Substitutions in a nanobody against a PA4642 family protein

Target, a PA4642 family protein from unclassified Congregibacter (possibly a single domain): MRKDKAKVLDEQWDDERVASFLEPRPGDGENADFRLLLRAYQSMRDSDFARFLPLFCSAGRDINAVGDEGKTLLQEVSEHRYGTAYAEVLKTHGATEGAG

Starting nanobody, numbered sequentially along the chain: QVKLQESGGGLVQPGESLTLSCAVSVRSSGFTGIGWYRQAPGKQREMVASIVGTSFKLYLDSVKGRFTVSRDNTKNTVKLQMNSLKPEDTAIYYCNAYFTSGYTYSQYWGQGTQVTVSS

Modelled complex:
Amino acid sequence: MRKDKAKVLDEQWDDERVASFLEPRPGDGENADFRLLLRAYQSMRDSDFARFLPLFCSAGRDINAVGDEGKTLLQEVSEHRYGTAYAEVLKTHGATEGAG
Amino acid sequence: QVKLQESGGGLVQPGESLTLSCAVSVRSSGFTGIGWYRQAPGKQREMVASIVGTSFKLYLDSVKGRFTVSRDNTKNTVKLQMNSLKPEDTAIYYCNAYFTSGYTYSQYWGQGTQVTVSS
């Protein structure tokens, strides 16, 4: 379980803050789609994440990108105690539990 | 009904510039964001530049410093200034506007305008 999901702040993010997570960071490399998706998950409550995912997909990024261990974000989130709402949002936008 | 109409595409030489314009029909206020996407043959559509909220701008890494997105709310237009164009910028460019509220998402696309940078 990722510790950054133990407490979720009450404030809803403004649109600009949600969209800012579409910017890749130095060092993301060819794994950028997964890293962008992971950072959004780790930073946002589920309702903000739900606002982020359509932007992520419409920008042509791969919701089923795999991380260094060969797992999609949906596979990782499904193992998390507080990940149910995020998993449902991911599935709504085409995420699968396929083998990376 | 929201309609987006792109213009300004064309054929140019490498290093030249183009300005794309997107006319937004009335009732354009209230969008979460508006911007430009492109799709080259055989590739997935990718975000090129967007304005979110009033002034926050996002750019594709490969166009940063060359492209500038701007919005004129009094004329309901969004422009993309494309400088130092390269053959790899060749694509159909689409205007896109979107609205998000909680779990609700809506988006609107223009028909696209072709930009071709000769090799």
């Amino acid at each position: 379980m990722r510790k950054d999901k133990a407490k979720v702040l009450d404030e809803q993010w403004d649109d600009e803050r949600v969209a800012s997570f579409l910017e890749p960071r130095p060092g993301d490399g060819e794994n950028a789609d997964f890293r962008l998706l992971l950072r959004a998950y780790q930073s946002m409550r589920d309702s903000d994440f739900a606002r982020f995912l359509p932007l992520f997909c419409s920008a042509g990024r791969d919701i089923n990108a795999v991380g260094d261990e060969g797992k999609t974000l949906l596979q990782e989130v499904s193992e998390h105690r507080y990940g149910t709402a995020y998993a449902e949002v991911l599935k709504t936008h085409g995420a699968t539990e396929g083998a990376g | 009904q929201v309609k987006l109409q792109e213009s300004g595409g064309g054929l140019v030489q490498p290093g030249e510039s183009l300005t794309l314009s997107c006319a937004v029909s009335v009732r354009s206020s209230g969008f979460t964001g508006i911007g430009w996407y492109r799709q080259a043959p055989g590739k997935q559509r990718e975000m090129v530049a967007s304005i979110v909220g009033t002034s926050f701008k996002l750019y594709l890494d490969s166009v940063k410093g060359r492209f500038t997105v701007s919005r004129d709310n009094t004329k309901n237009t969004v422009k993309l200034q494309m400088n130092s164009l390269k053959p790899e910028d060749t694509a159909i460019y689409y205007c896109n506007a979107y609205f998000t509220s909680g779990y609700t998402y809506s988006q609107y696309w223009g028909q696209g305008t072709q930009v071709t940078v000769s090799s």

All structures and binding outcomes here are computer predictions, not measurements.

1. S55->T changed a CDR2 residue whose backbone hydrogen-bonded to target E16. Affinity was expected to stay about the same, so the starting design remained the template. T55 only grazed E16, which suggests that little depended on that particular bond.

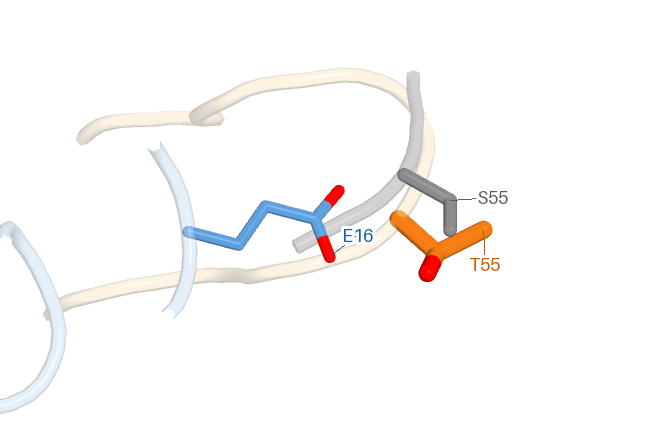
S55->T beside target E16, with the old side chain gray, the new one orange and target residues blue. Throughout, dashed lines are the polar contacts of just the one model drawn; only those that persist from model to model count as bonds in the text.

2. G53->T and S55->R came together in CDR2, where G53 brushed target E16 and S55 bonded to it through the backbone. The pair was expected to reduce affinity and was dropped. No reliable binding pose emerged. Arginine should complement a glutamate, but either larger side chain may have crowded the loop.

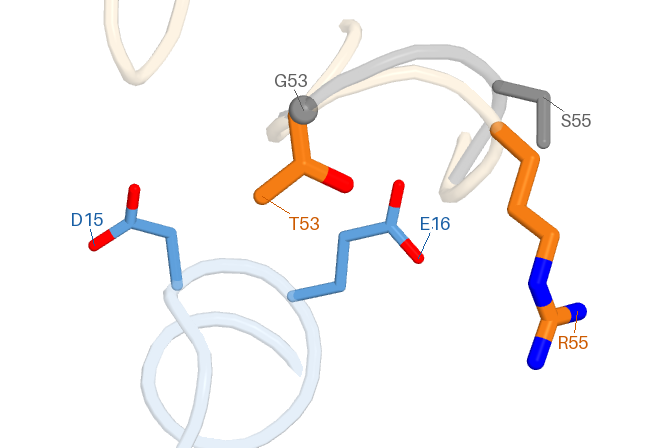
G53->T and S55->R laid onto the template's pose, near target D15 and E16.

3. L58->K replaced a CDR2 leucine lying against target A19, L22 and E23, while Y103->E replaced a CDR3 tyrosine resting on target S47, A50 and V89. The template stayed, as this variant was expected to reduce affinity. It could not be placed with confidence, perhaps because both substitutions brought charge to partly nonpolar surfaces.

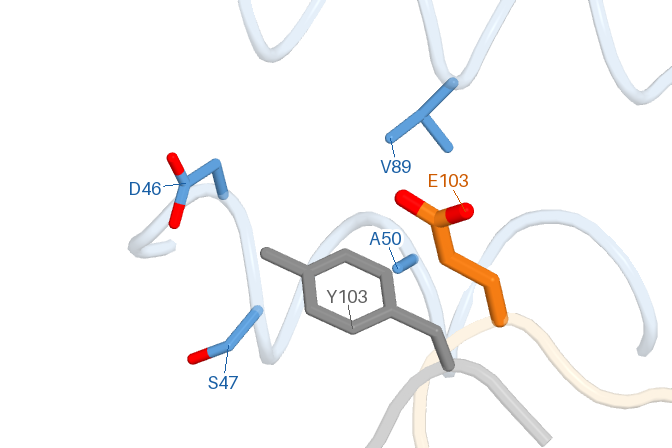
Y103->E with target D46, S47, A50 and V89.

4. T54->V altered a CDR2 residue with a backbone hydrogen bond to target E16, and L58->K again replaced the leucine on target A19, L22 and E23. Lower affinity was expected, and neither was kept. The pose was uncertain here too. The shared lysine may be a poor partner for target L22, although it was never tested alone.

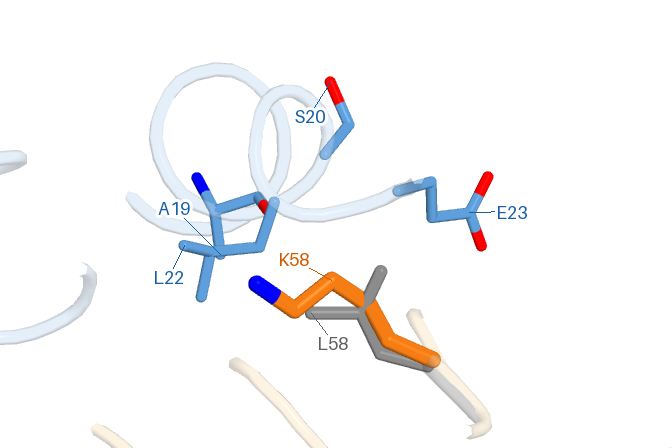
L58->K laid onto the template's pose, near target A19, S20, L22 and E23.

5. T54->K was paired with T100->I in CDR3. T54 had its backbone bond to target E16, and T100 leaned on target R51. Together they were expected to enhance affinity, and this variant became the template. K54 kept the backbone bond, while I100 covered target P54 and L55 as well as R51. Isoleucine plausibly suited that nonpolar patch, and lysine the acidic surroundings of E16, but their contributions could not be separated.

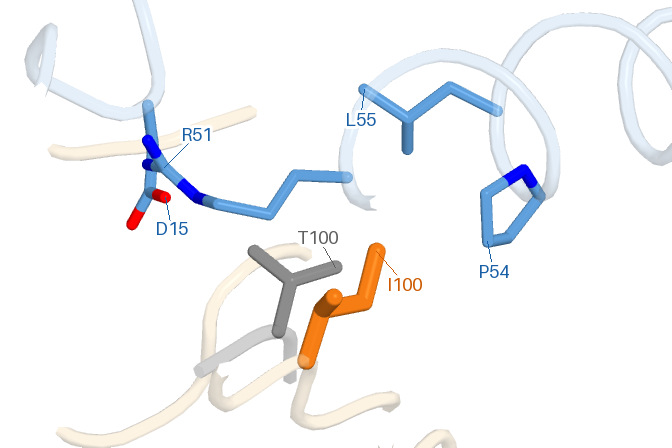
T100->I among target D15, R51, P54 and L55.

6. S55->G and F56->I changed neighbors in CDR2. S55 made a backbone bond to target E16, and the F56 ring lay across target E16, A19, S20 and E23. The variant was expected to reduce affinity sharply and was discarded. It had no dependable pose. Isoleucine probably could not cover the helix as the flat ring had, and glycine may have loosened the loop.

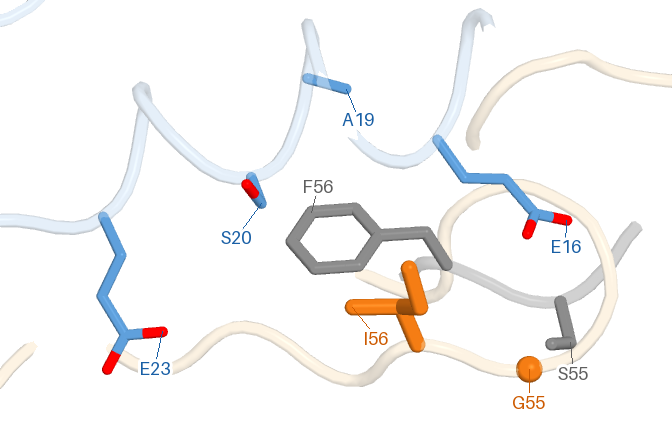
S55->G and F56->I near target E16, A19, S20 and E23.

7. Y98->I replaced a CDR3 tyrosine that sat against target L55. This single substitution was expected to enhance affinity and was carried forward. I98 only skimmed target P54, L55 and S58, but the nanobody's framework Y37 gained a hydrogen bond to the backbone of target S58. Removing the bulky ring may have let the framework settle better against the helix.

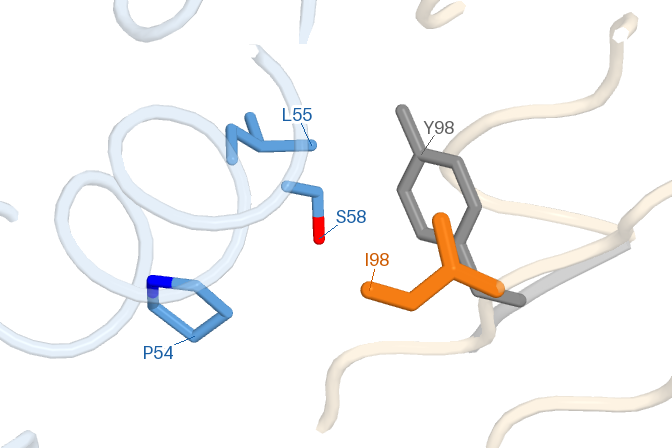
Y98->I with target P54, L55 and S58.

8. S55->T returned, this time with Y105->K in CDR3. S55 now hydrogen-bonded to target E16 through both backbone and side chain, and Y105 rested on target P54. A reduction in affinity was expected, so the template stood. T55 preserved the bonding and K105 still reached P54, but nanobody Y103 lost contact with target S47. Since S55->T had been neutral earlier, the likelier cause was losing an aromatic ring well suited to lying on proline.

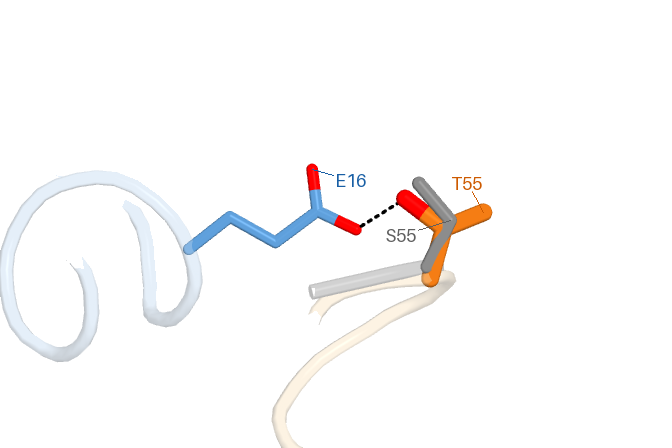
S55->T next to target E16.

9. V52->I enlarged a CDR2 residue touching target D15, A19 and L55, and S55->D replaced the serine bonded to target E16. The combination was expected to enhance affinity and became the new template. I52 met the same residues as valine, while D55 kept only the backbone bond. Isoleucine may have filled the space more snugly, though the contacts offered no clear explanation.

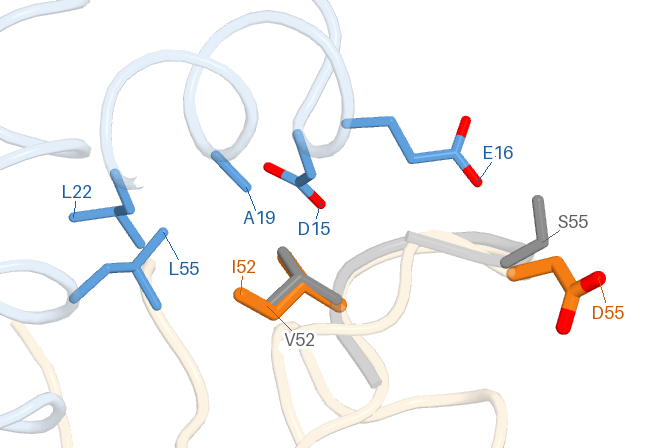
V52->I and S55->D with target D15, E16, A19, L22 and L55.

10. S28->I and G33->A changed CDR1 residues that had no lasting contact with the target. Enhanced affinity was expected, and both joined the template. I28 stayed clear of the target, and A33 lightly touched target L55. Alanine might have filled a small gap or stiffened the loop, but neither substitution was tested separately.

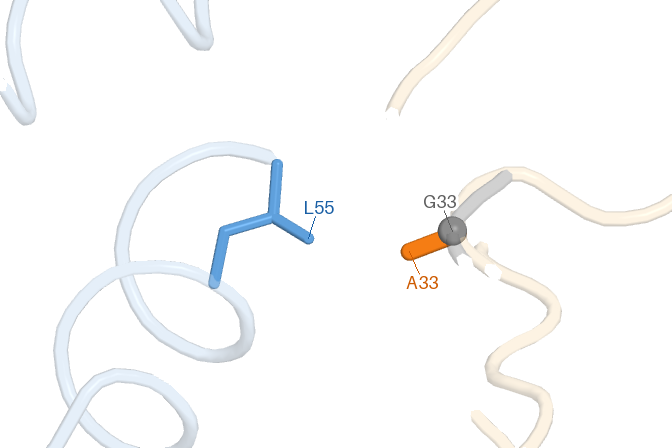
G33->A beside target L55.

11. D55->S restored the serine where aspartate made a backbone bond to target E16, and L58->Q replaced a leucine now touching just target L22. Expected affinity hardly moved, and the template was retained. S55 added a side-chain bond to E16, Q58 still lay against L22, and nanobody Y103 gained a hydrogen bond to target D46. The extra bonds brought no evident benefit, possibly because water competes for such polar groups.

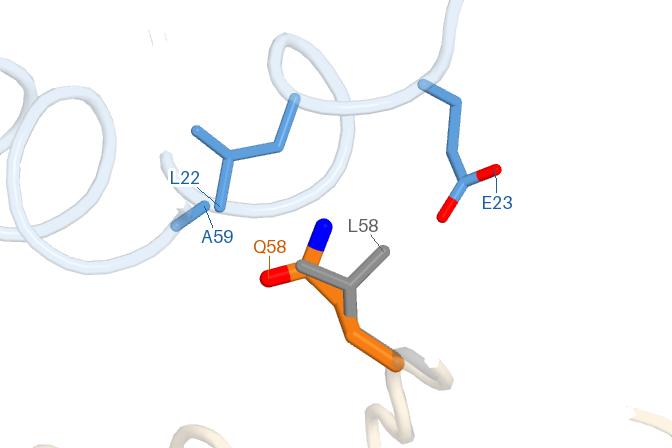
L58->Q with target L22, E23 and A59.

12. T32->F put a large ring in CDR1 where threonine had sat against target D15. It was expected to reduce affinity greatly and was rejected. F32 reached target R51 and L55 as well as D15, and CDR3 gained contacts with target P54 and D46. However, nanobody Y37 lost its bond to target S58, M47 left target A59, and K54 lost its backbone bond to target E16. The ring probably acted as a wedge, shifting the nanobody off its other supports.

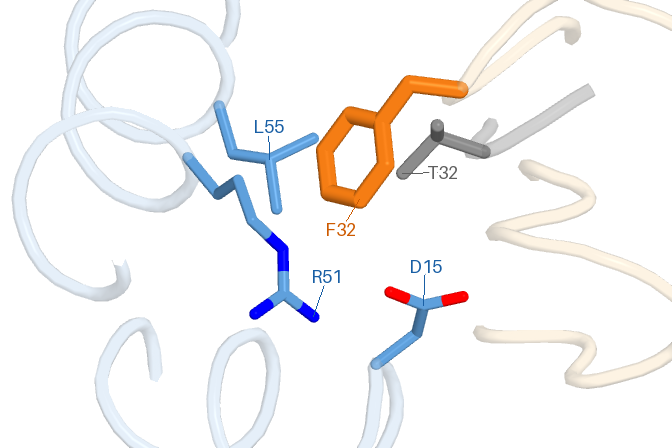
T32->F among target D15, R51 and L55.

13. G30->S changed a CDR1 glycine with no steady target contact, alongside D55->S at the residue backbone-bonded to target E16. No real change in affinity was expected, and neither was adopted. S30 remained out of contact and S55 kept the backbone bond, although nanobody F56 lost its own to E16. Serine and aspartate again looked interchangeable at position 55, hinting that V52->I had mattered more in variant 9.

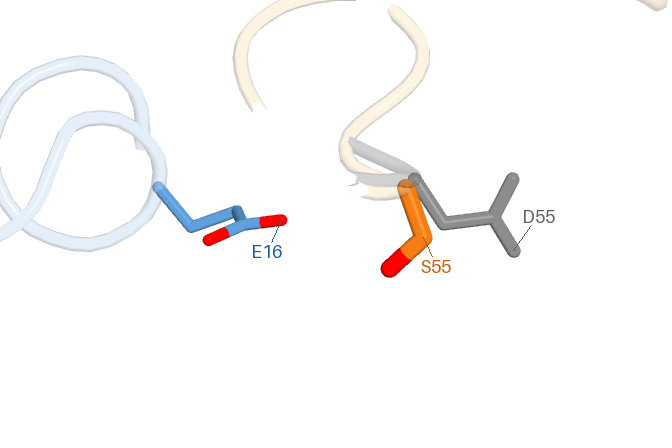
D55->S beside target E16.

14. T32->S trimmed the threonine on target D15, while L58->Q replaced the leucine on target L22. This pairing was expected to reduce affinity and was set aside. S32 scarcely reached D15, Q58 held on to L22, and nanobody Y103 again bonded to target D46. Because Q58 had been tolerated in variant 11, the missing methyl group at position 32 was the more probable cause.

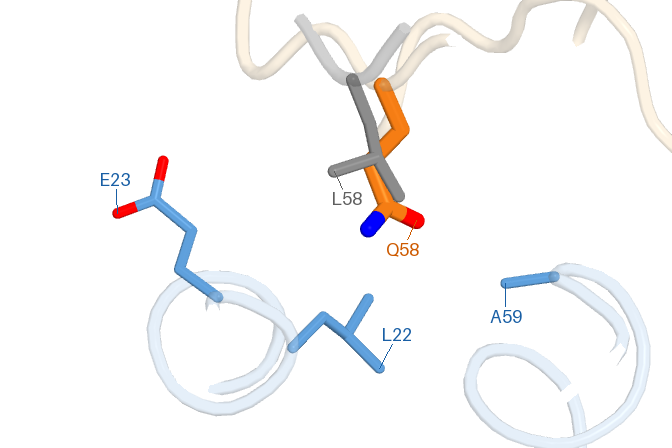
L58->Q near target L22, E23 and A59.

15. Y103->R and Y105->L replaced CDR3 tyrosines, the first lying on target S47, A50 and V89 and the second on target P54. Affinity was expected to fall, leaving the template in place. R103 made no persistent contact, while L105 still touched P54. Giving up aromatic coverage at either site could have been responsible.

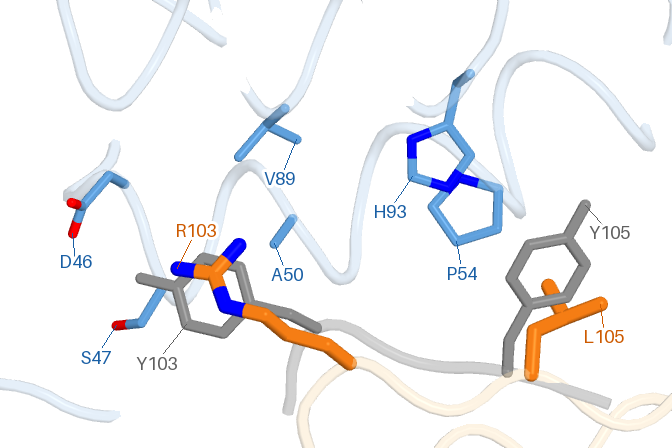
Y103->R and Y105->L with target D46, S47, A50, P54, V89 and H93.

16. S106->D added a charge at a CDR3 position with no steady target contact. It was expected to leave affinity essentially unchanged and was not kept. D106 also stayed off the target, which probably explains the indifference.

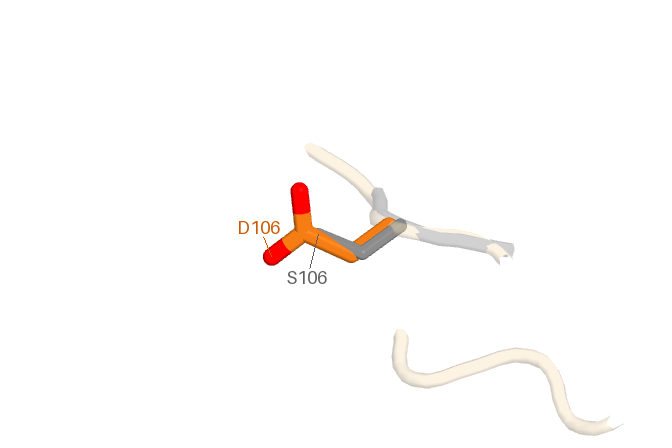
S106->D, with no target residue close enough to be drawn.

17. F56->N replaced the residue that covered target E16, A19, S20 and E23 and bonded to E16 through its backbone. With it, I100->W enlarged the side chain on target R51, P54 and L55. A large reduction in affinity was expected, and the template stayed. No trustworthy pose was found. As in variant 6, the F56 ring was gone, though tryptophan may also have been too big for its site.

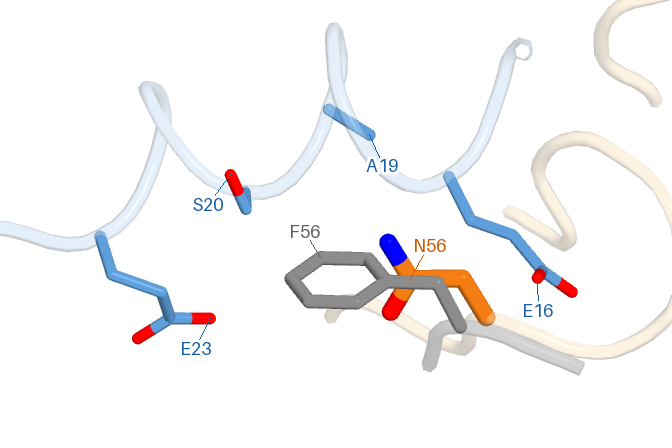
F56->N near target E16, A19, S20 and E23.

18. I52->M changed the residue on target A19, and Y103->D removed the ring on target S47, A50 and V89. Expected affinity was about level with the template's, so neither was carried forward. M52 reached target L22 as well as A19, and nanobody K64 formed a salt bridge with target E23. Meanwhile, D103 lost steady contact, and nanobody K54 and F56 lost their backbone bonds to target E16. Gains and losses may have cancelled, so Y103 did not appear indispensable.

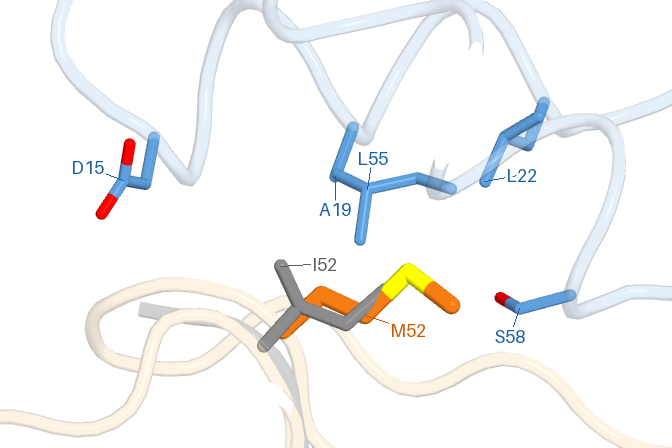
I52->M with target D15, A19, L22, L55 and S58.

The best design was variant 10, carrying S28->I, G33->A, V52->I, T54->K, S55->D, Y98->I and T100->I. It was expected to have much higher affinity than the starting nanobody, with moderate confidence in the modelled interface.

Its sequence: QVKLQESGGGLVQPGESLTLSCAVSVRISGFTAIGWYRQAPGKQREMVASIIGKDFKLYLDSVKGRFTVSRDNTKNTVKLQMNSLKPEDTAIYYCNAIFISGYTYSQYWGQGTQVTVSS

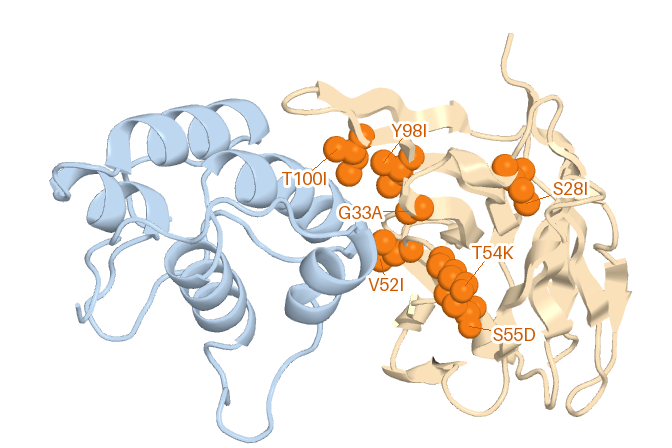
The final complex, with the target pale blue, the nanobody pale orange and side chains that differ from the start as orange spheres.

For this target, the predictions favored closely fitting side chains on two helical surfaces. On the target's D15 to E23 stretch, they favored the nanobody's CDR2 backbone at positions 54 to 56 bonding to E16, an aromatic ring at 56, an aliphatic residue at 52, and threonine at 32 against D15. Position 55 accepted serine, threonine or aspartate, and 58 accepted leucine or glutamine. Around target R51, P54, L55 and S58, they favored isoleucine at nanobody positions 98 and 100 and tyrosine at 105, with framework Y37 and M47 meeting target S58 and A59. Nanobody Y103 usefully covered target S47, A50 and V89, but the case for it was weaker.

The clearest thing to avoid was bulk at nanobody position 32, where extra contacts came with a much poorer prediction. Serine at 32, lysine at 58 or 105, loss of the F56 ring, tryptophan at 100, and threonine at 53 with arginine at 55 were also disfavored, though only ever seen in paired substitutions.